Side-chain substitutions in a minibinder against a tRNA-binding domain

The target is the tRNA-binding domain of the phenylalanine--tRNA ligase beta subunit from Xanthomonas euvesicatoria pv. vesicatoria.

Target sequence: GESLGQVVVARIVEAVRHPEADRLQVCSVDAGQGELLQIVCGAPNARAGLVAPLALVGAKIGELTITAAKLRGVASNGMLCSAKELGLDSDASGLFELPDDAPVGQALA

Starting binder sequence: SEEELIKIVNDLFEEFFSKSQSAIHKFAENYDEKYRIFVELLKRGKTKEEVRSLIYAYFYNPKVTLEFLKKLVQ

This is the structural model for those sequences.
Amino acid sequence: GESLGQVVVARIVEAVRHPEADRLQVCSVDAGQGELLQIVCGAPNARAGLVAPLALVGAKIGELTITAAKLRGVASNGMLCSAKELGLDSDASGLFELPDDAPVGQALA
Amino acid sequence: SEEELIKIVNDLFEEFFSKSQSAIHKFAENYDEKYRIFVELLKRGKTKEEVRSLIYAYFYNPKVTLEFLKKLVQ
Repeated sequence: GESLGQVVVARIVEAVRHPEADRLQVCSVDAGQGELLQIVCGAPNARAGLVAPLALVGAKIGELTITAAKLRGVASNGMLCSAKELGLDSDASGLFELPDDAPVGQALA
Repeated sequence: SEEELIKIVNDLFEEFFSKSQSAIHKFAENYDEKYRIFVELLKRGKTKEEVRSLIYAYFYNPKVTLEFLKKLVQ
């Protein structure tokens, strides 16, 4: 069945500077959901082509439940994850980079 | 000027958001209110480094820190 609150393999299709926040980007992300998702992201390695984990709205990451958010007028409908968000490492310096051929839309185990 | 102080606070929040992807979702609600109190602290003579520390304290304990800051700027 379909699982709410999952983290899935996703590809950043486009990343552009946030109009109101110089250090943030507005990403268009393919997560196998039929339409691209808009995600606001501050990670320095976020770029077009990058494959990374995406926590969908409803996902539970530790005690945080991912909800739709709006930052300075721009909606964010999920969270791209670093190794820290995944609980794999204390280092959150950038998004966790998945292989280029990882299957977009598939849940991480 | 107030515009310069606003930019300082914006840079500090964006610095934090670049280091913690979950922070965006924790702070989305009432962002403008939180932003303004830190601008007021700068107006009252707090340094950029002092405000950075208070933003980090706010992330650690949002309710207690925010109540403390509101009393501080009364």

All structures and outcomes described here are model predictions, not experimental measurements.

The first mutant carries Glu14→Arg and Phe17→Met in the binder's first helix, and the predicted result is a loss of binding relative to the starting design. The substitutions reverse a charge and remove an aromatic ring, but neither design is placed reliably on the target, so contacts cannot explain the loss.

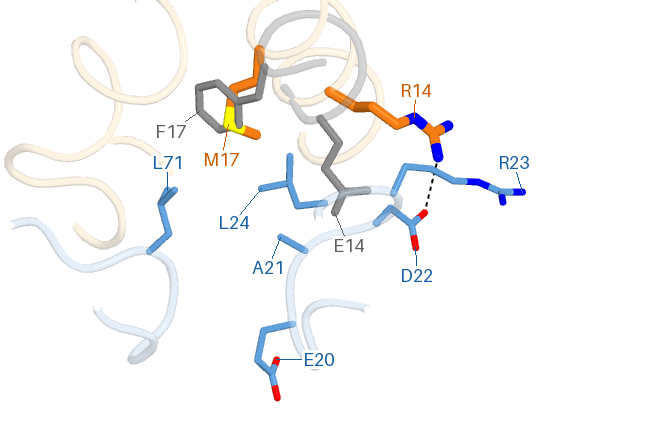
Glu14→Arg and Phe17→Met with target Asp22, Arg23, Leu24 and Leu71, showing old side chains in gray, new ones in orange and target residues in blue. Each close-up shows one of several predicted models, with close polar atoms joined by dashes; the text counts only contacts that most of the models share.

From what the model says, Phe13→Ile with His25→Ile likely has little effect on binding. This mutant does take up a defined position, with Ile25 on the second helix against target Leu64 and Ile66, while Ile13 makes no lasting contact. The starting design remains the running best.

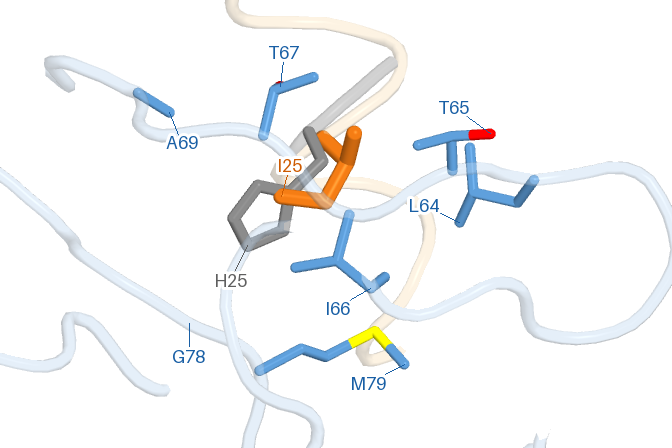
His25→Ile with target Leu64, Ile66 and Met79.

If the binder instead takes Gln21→Pro and His25→Ser, it is expected to bind less strongly. There is no dependable complex to inspect, though proline and serine both tend to be unfavorable within a helix.

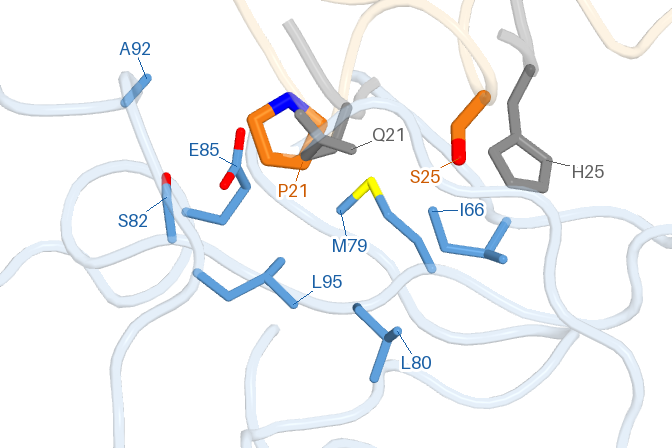
Gln21→Pro and His25→Ser with target Ile66, Met79 and Glu85.

For Ser22→Ala with Thr65→Asn, the computed result is a gain in binding, and this mutant becomes the running best. The binder now settles into place, with the backbone of Ala22 hydrogen-bonded to target Glu85. Asn65, in a binder loop, has no steady partner. Alanine may stabilize the second helix, but neither substitution is tested alone.

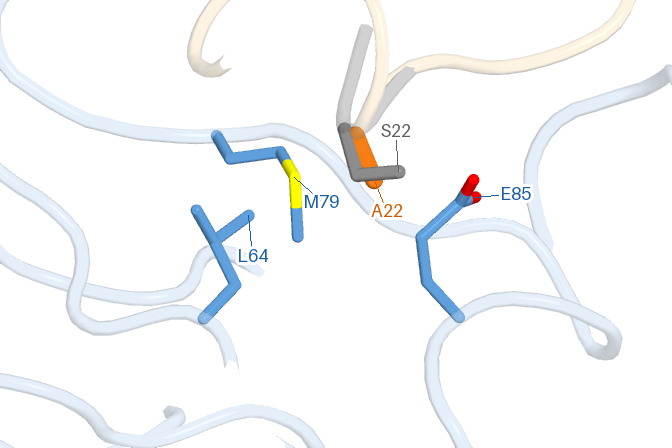
Ser22→Ala with target Leu64, Met79 and Glu85.

According to the model, Ser18→Gly with Gln21→Pro likely diminishes binding greatly. In the running best, Ser18 only grazes the target, but Gln21 lies against target Gly42, Ala43, Met79 and Glu85. Its side chain hydrogen-bonds to the Gly42 backbone, and its own backbone to Glu85. Proline has neither a side-chain amide nor a backbone NH, and glycine may loosen the first helix, which could explain why the mutant has no reliable placement.

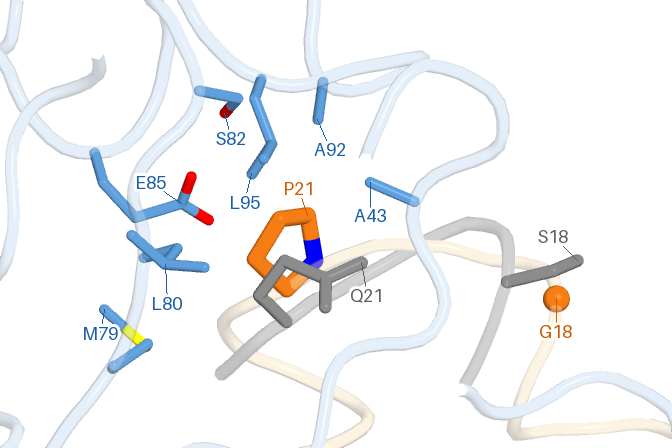
Gln21→Pro and Ser18→Gly with target Ala43, Met79 and Glu85.

With His25→Ile and Tyr35→Leu, the binder is predicted to bind far more strongly, and both substitutions are carried forward. His25 hydrogen-bonds to the backbone of target Gly78 and touches Met79, whereas Ile25 rests against target Leu64. Binder position 35 has no lasting contact either way. A branched hydrocarbon plausibly suits this nonpolar patch, yet Ile25 brings no gain in its earlier pairing with Ile13, so the accompanying changes seem to matter.

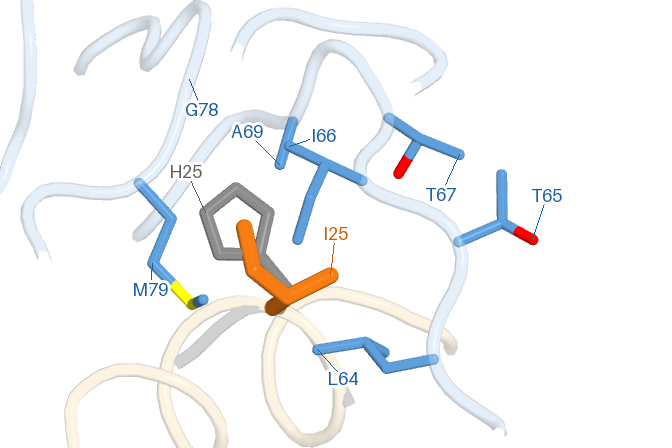
His25→Ile with target Leu64, Gly78 and Met79.

The next mutant carries Lys34→Leu and Asn61→Asp, and modelled binding shows a gain, making it the new running best. Neither position, in the second helix and a loop respectively, steadily touches the target before or after. The contacts do not explain this result, though an effect on the binder's own fold is possible.

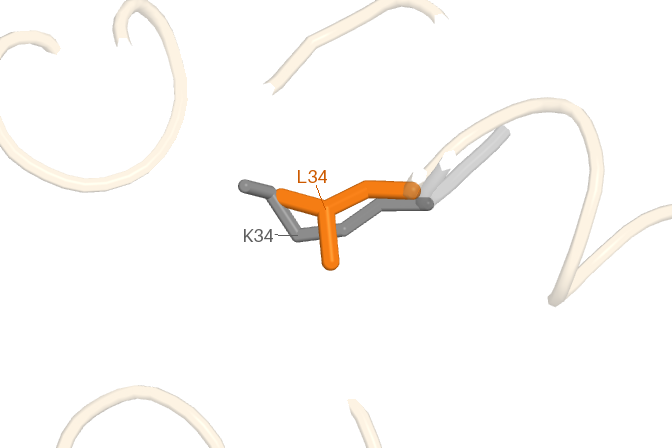
Lys34→Leu, with no target residue near enough to draw.

The model suggests that Gln21→Asn with Ala28→Glu likely weakens binding greatly. The shorter Asn21 hydrogen-bonds to the backbones of target Gly42 and Leu80 but gives up Ala43 and Glu85. Glu28 presses against target Ala69 and Lys70, which alanine only brushes. Binder Ile24 gains target Leu71, while binder Tyr60 loses its hydrogen bond to target Lys84, so the new contacts may come at the price of a shifted fit.

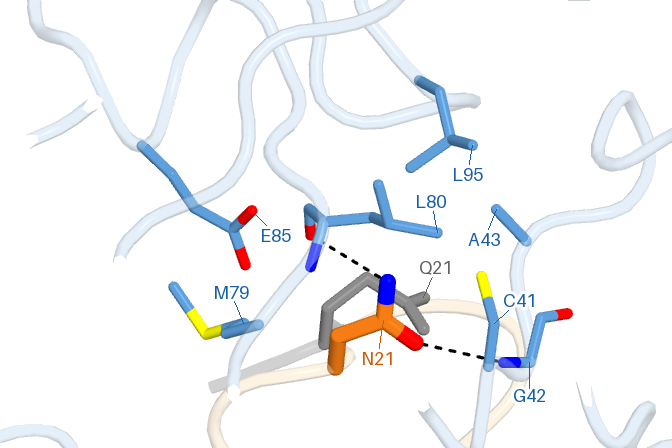
Gln21→Asn with target Cys41, Gly42, Met79 and Leu80.

Given Asn10→Glu and Ile25→Ser, the binder is expected to bind far less strongly. Glu10 turns a simple contact with target Arg72 into a salt bridge, but binder Glu14 loses its own bridge to that arginine. Ile25 covers target Leu64 and Met79 in the running best, whereas small, polar Ser25 merely skims Ala69. Both the uncovered nonpolar patch and competition for Arg72 may contribute.

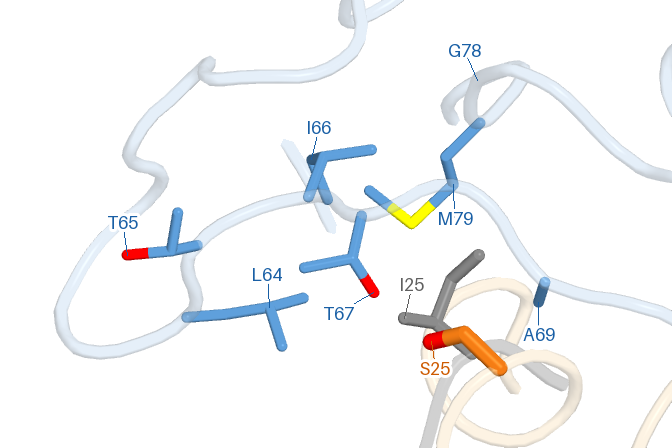
Ile25→Ser with target Leu64, Ala69 and Met79.

For Ala22→Thr with Tyr31→Arg, the prediction is a large loss relative to the running best. Thr22 reaches target Leu64 and Met79 but lacks the backbone hydrogen bond to Glu85. Tyr31 lies against target Leu71 and Arg72, while Arg31 hardly meets target Lys70 and Arg72, perhaps because their like charges repel it. Binder Glu14 also loses its hydrogen bonds to the target backbone.

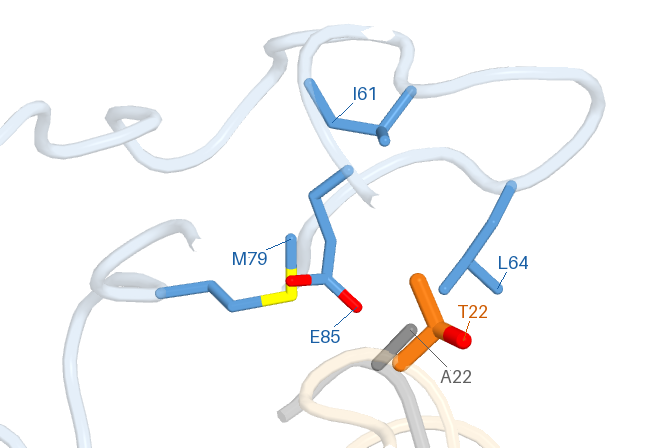
Ala22→Thr with target Leu64, Met79 and Glu85.

By the model's account, Asn10→Asp with Gln21→Leu likely diminishes binding sharply. Asp10 forms a salt bridge with target Arg72, and Leu21 still touches target Ala43 and Glu85. However, leucine cannot donate the side-chain hydrogen bond to target Gly42, and it leaves Met79. Similar bulk appears to be a poor replacement for the amide, although the acid at position 10 may share the blame.

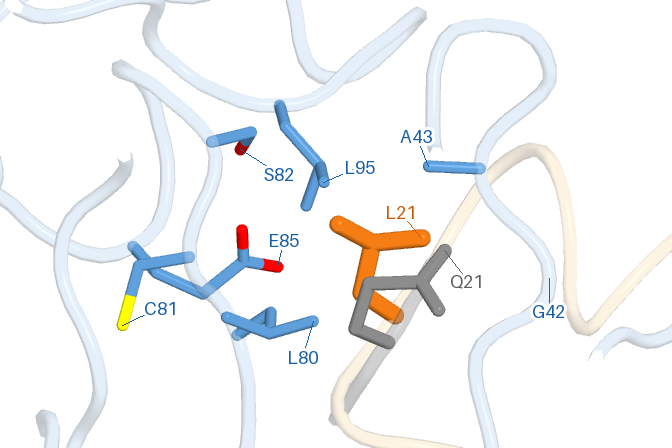
Gln21→Leu with target Gly42, Ala43, Ser82 and Glu85.

If the binder takes Glu14→Tyr and Phe17→Trp, it is predicted to bind much less strongly. Glu14 hydrogen-bonds to the backbones of target Asp22 and Arg23 and pairs with the charge of Arg72. Tyr14 lies along the same target loop with none of these bonds. Trp17 keeps phenylalanine's contacts with target Leu24 and Leu71, which points to the missing carboxylate as the likelier cause. A new salt bridge from binder Asp11 to target Arg23 does not compensate.

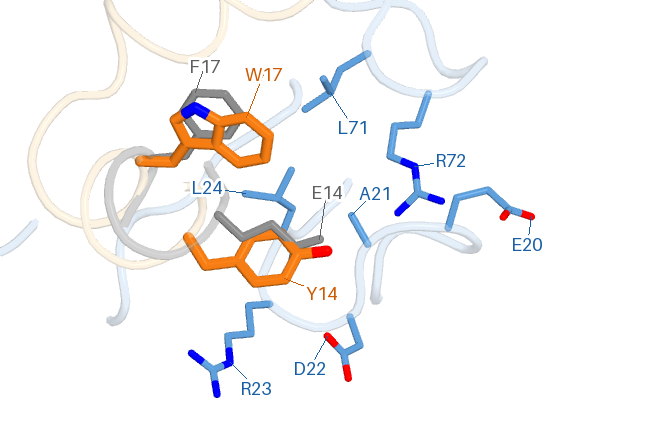
Glu14→Tyr and Phe17→Trp with target Asp22, Arg23, Leu24, Leu71 and Arg72.

In the mutant with Glu15→Arg and Tyr31→Trp, computed binding falls far below that of the running best. Glu15 only grazes target Arg23, whereas Arg15 sets a positive charge right against it. Trp31 retains the contacts with target Leu71 and Arg72, but binder Glu14 loses its salt bridge. Charge repulsion, or the larger ring disturbing Arg72, could be responsible.

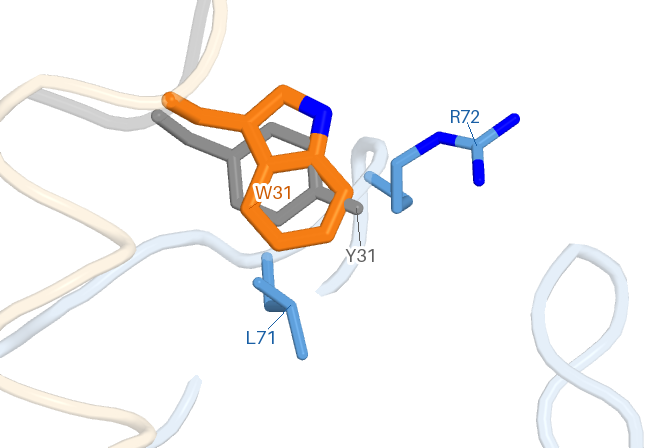
Tyr31→Trp with target Leu71 and Arg72.

From what the model says, Gln21→Val with Tyr31→Leu likely reduces binding by a wide margin. Val21 trades glutamine's contacts for target Cys81 and a backbone hydrogen bond with target Ala92. Leu31 keeps target Leu71 but not Arg72, and binder Tyr60 lets go of target Lys84. The shorter side chains seem to seat the binder differently.

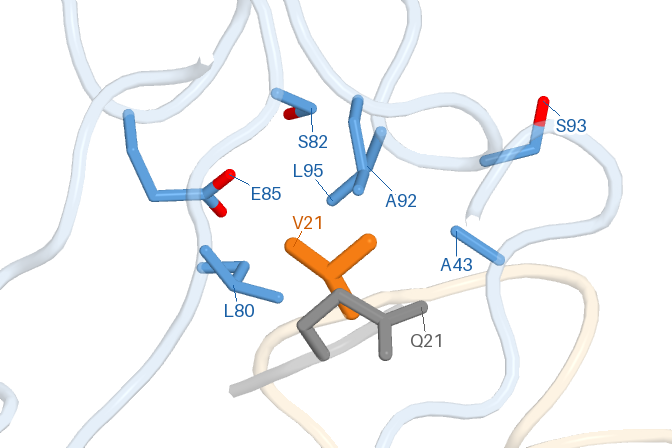
Gln21→Val with target Ala43, Glu85 and Ala92.

With Glu14→Tyr and Tyr31→Glu, the binder is expected to hold the target far more weakly. Glu31 adds a salt bridge to target Arg72 and a hydrogen bond to its backbone, but Tyr14 again forfeits glutamate's polar bonds. Binder Phe17 also loses target Leu71, and Tyr60 its hydrogen bond. An acid at position 31 apparently cannot stand in for the one at 14.

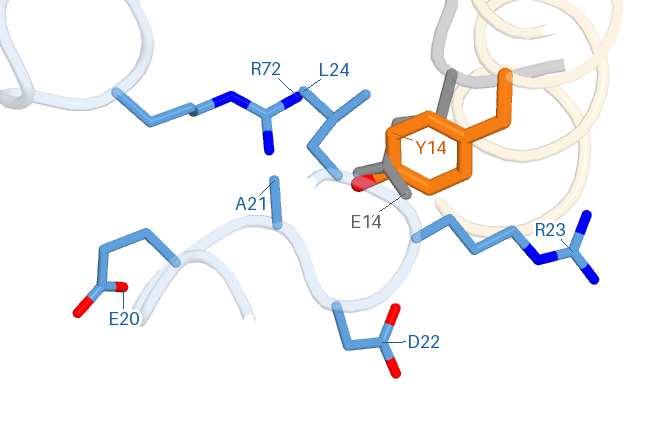
Glu14→Tyr with target Ala21, Arg23, Leu24 and Arg72.

For Asn10→Trp with Ala28→Tyr, the predicted result is a large loss of binding. Asn10 rests on target Arg72, and Ala28 sits just within reach of target Ala69, Lys70 and Leu71. With two bulky rings in their place, the model finds no trustworthy arrangement, possibly because of crowding.

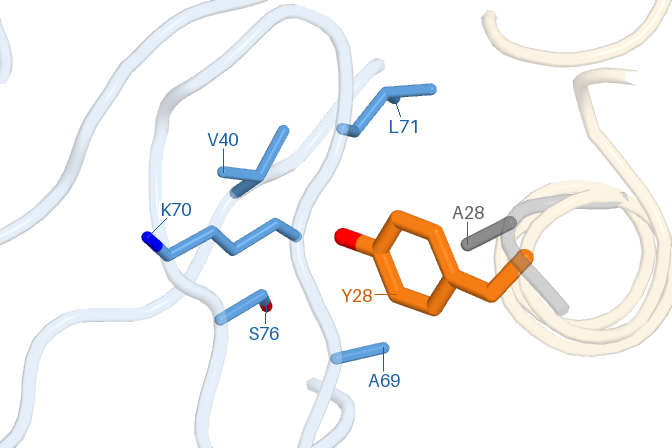
Ala28→Tyr with target Ala69, Lys70 and Leu71.

The best design overall carries Ser22→Ala, His25→Ile, Lys34→Leu, Tyr35→Leu, Asn61→Asp and Thr65→Asn. It is predicted to bind far better than the starting design, through a confidently modelled interface.

Final binder sequence: SEEELIKIVNDLFEEFFSKSQAAIIKFAENYDELLRIFVELLKRGKTKEEVRSLIYAYFYDPKVNLEFLKKLVQ

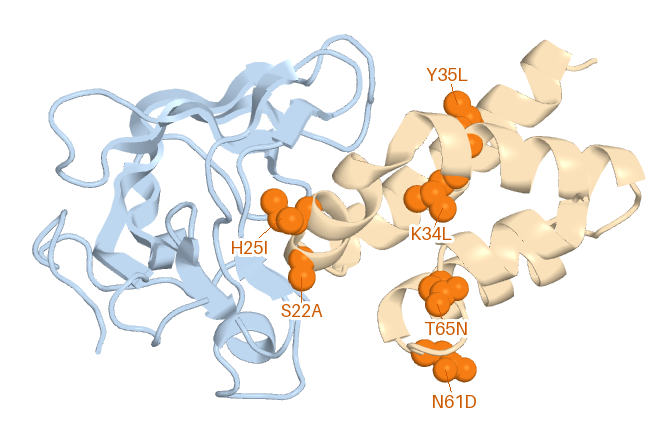
The whole final complex, with the target in pale blue, the binder in pale orange and side chains that differ from the start as orange spheres.

The predictions favor a binder that combines polar bonds to the target's loop backbones with cover for its nonpolar side chains. On the first helix, that means glutamate at 14 for target Asp22, Arg23 and Arg72, phenylalanine at 17 for target Leu24 and Leu71, and a modest, neutral asparagine at 10. On the second, it means glutamine at 21 to reach target Gly42, and alanine at 22 with its backbone bonded to target Glu85. Farther along, isoleucines at 24 and 25 cover target Cys41, Leu64 and Met79, position 28 stays small, and tyrosine at 31 spans target Leu71 and Arg72. Tyr60 on the third helix adds a hydrogen bond to target Lys84.

Because the substitutions come in pairs, preferences at single positions remain inferences. With that caution, the predictions disfavor replacing binder Glu14, Gln21 or Tyr31, putting serine at 25, enlarging 22 or 28, adding an acid at 10, or setting a positive charge beside target Arg23. A new salt bridge or extra contact is not favored when it costs the interactions already in place.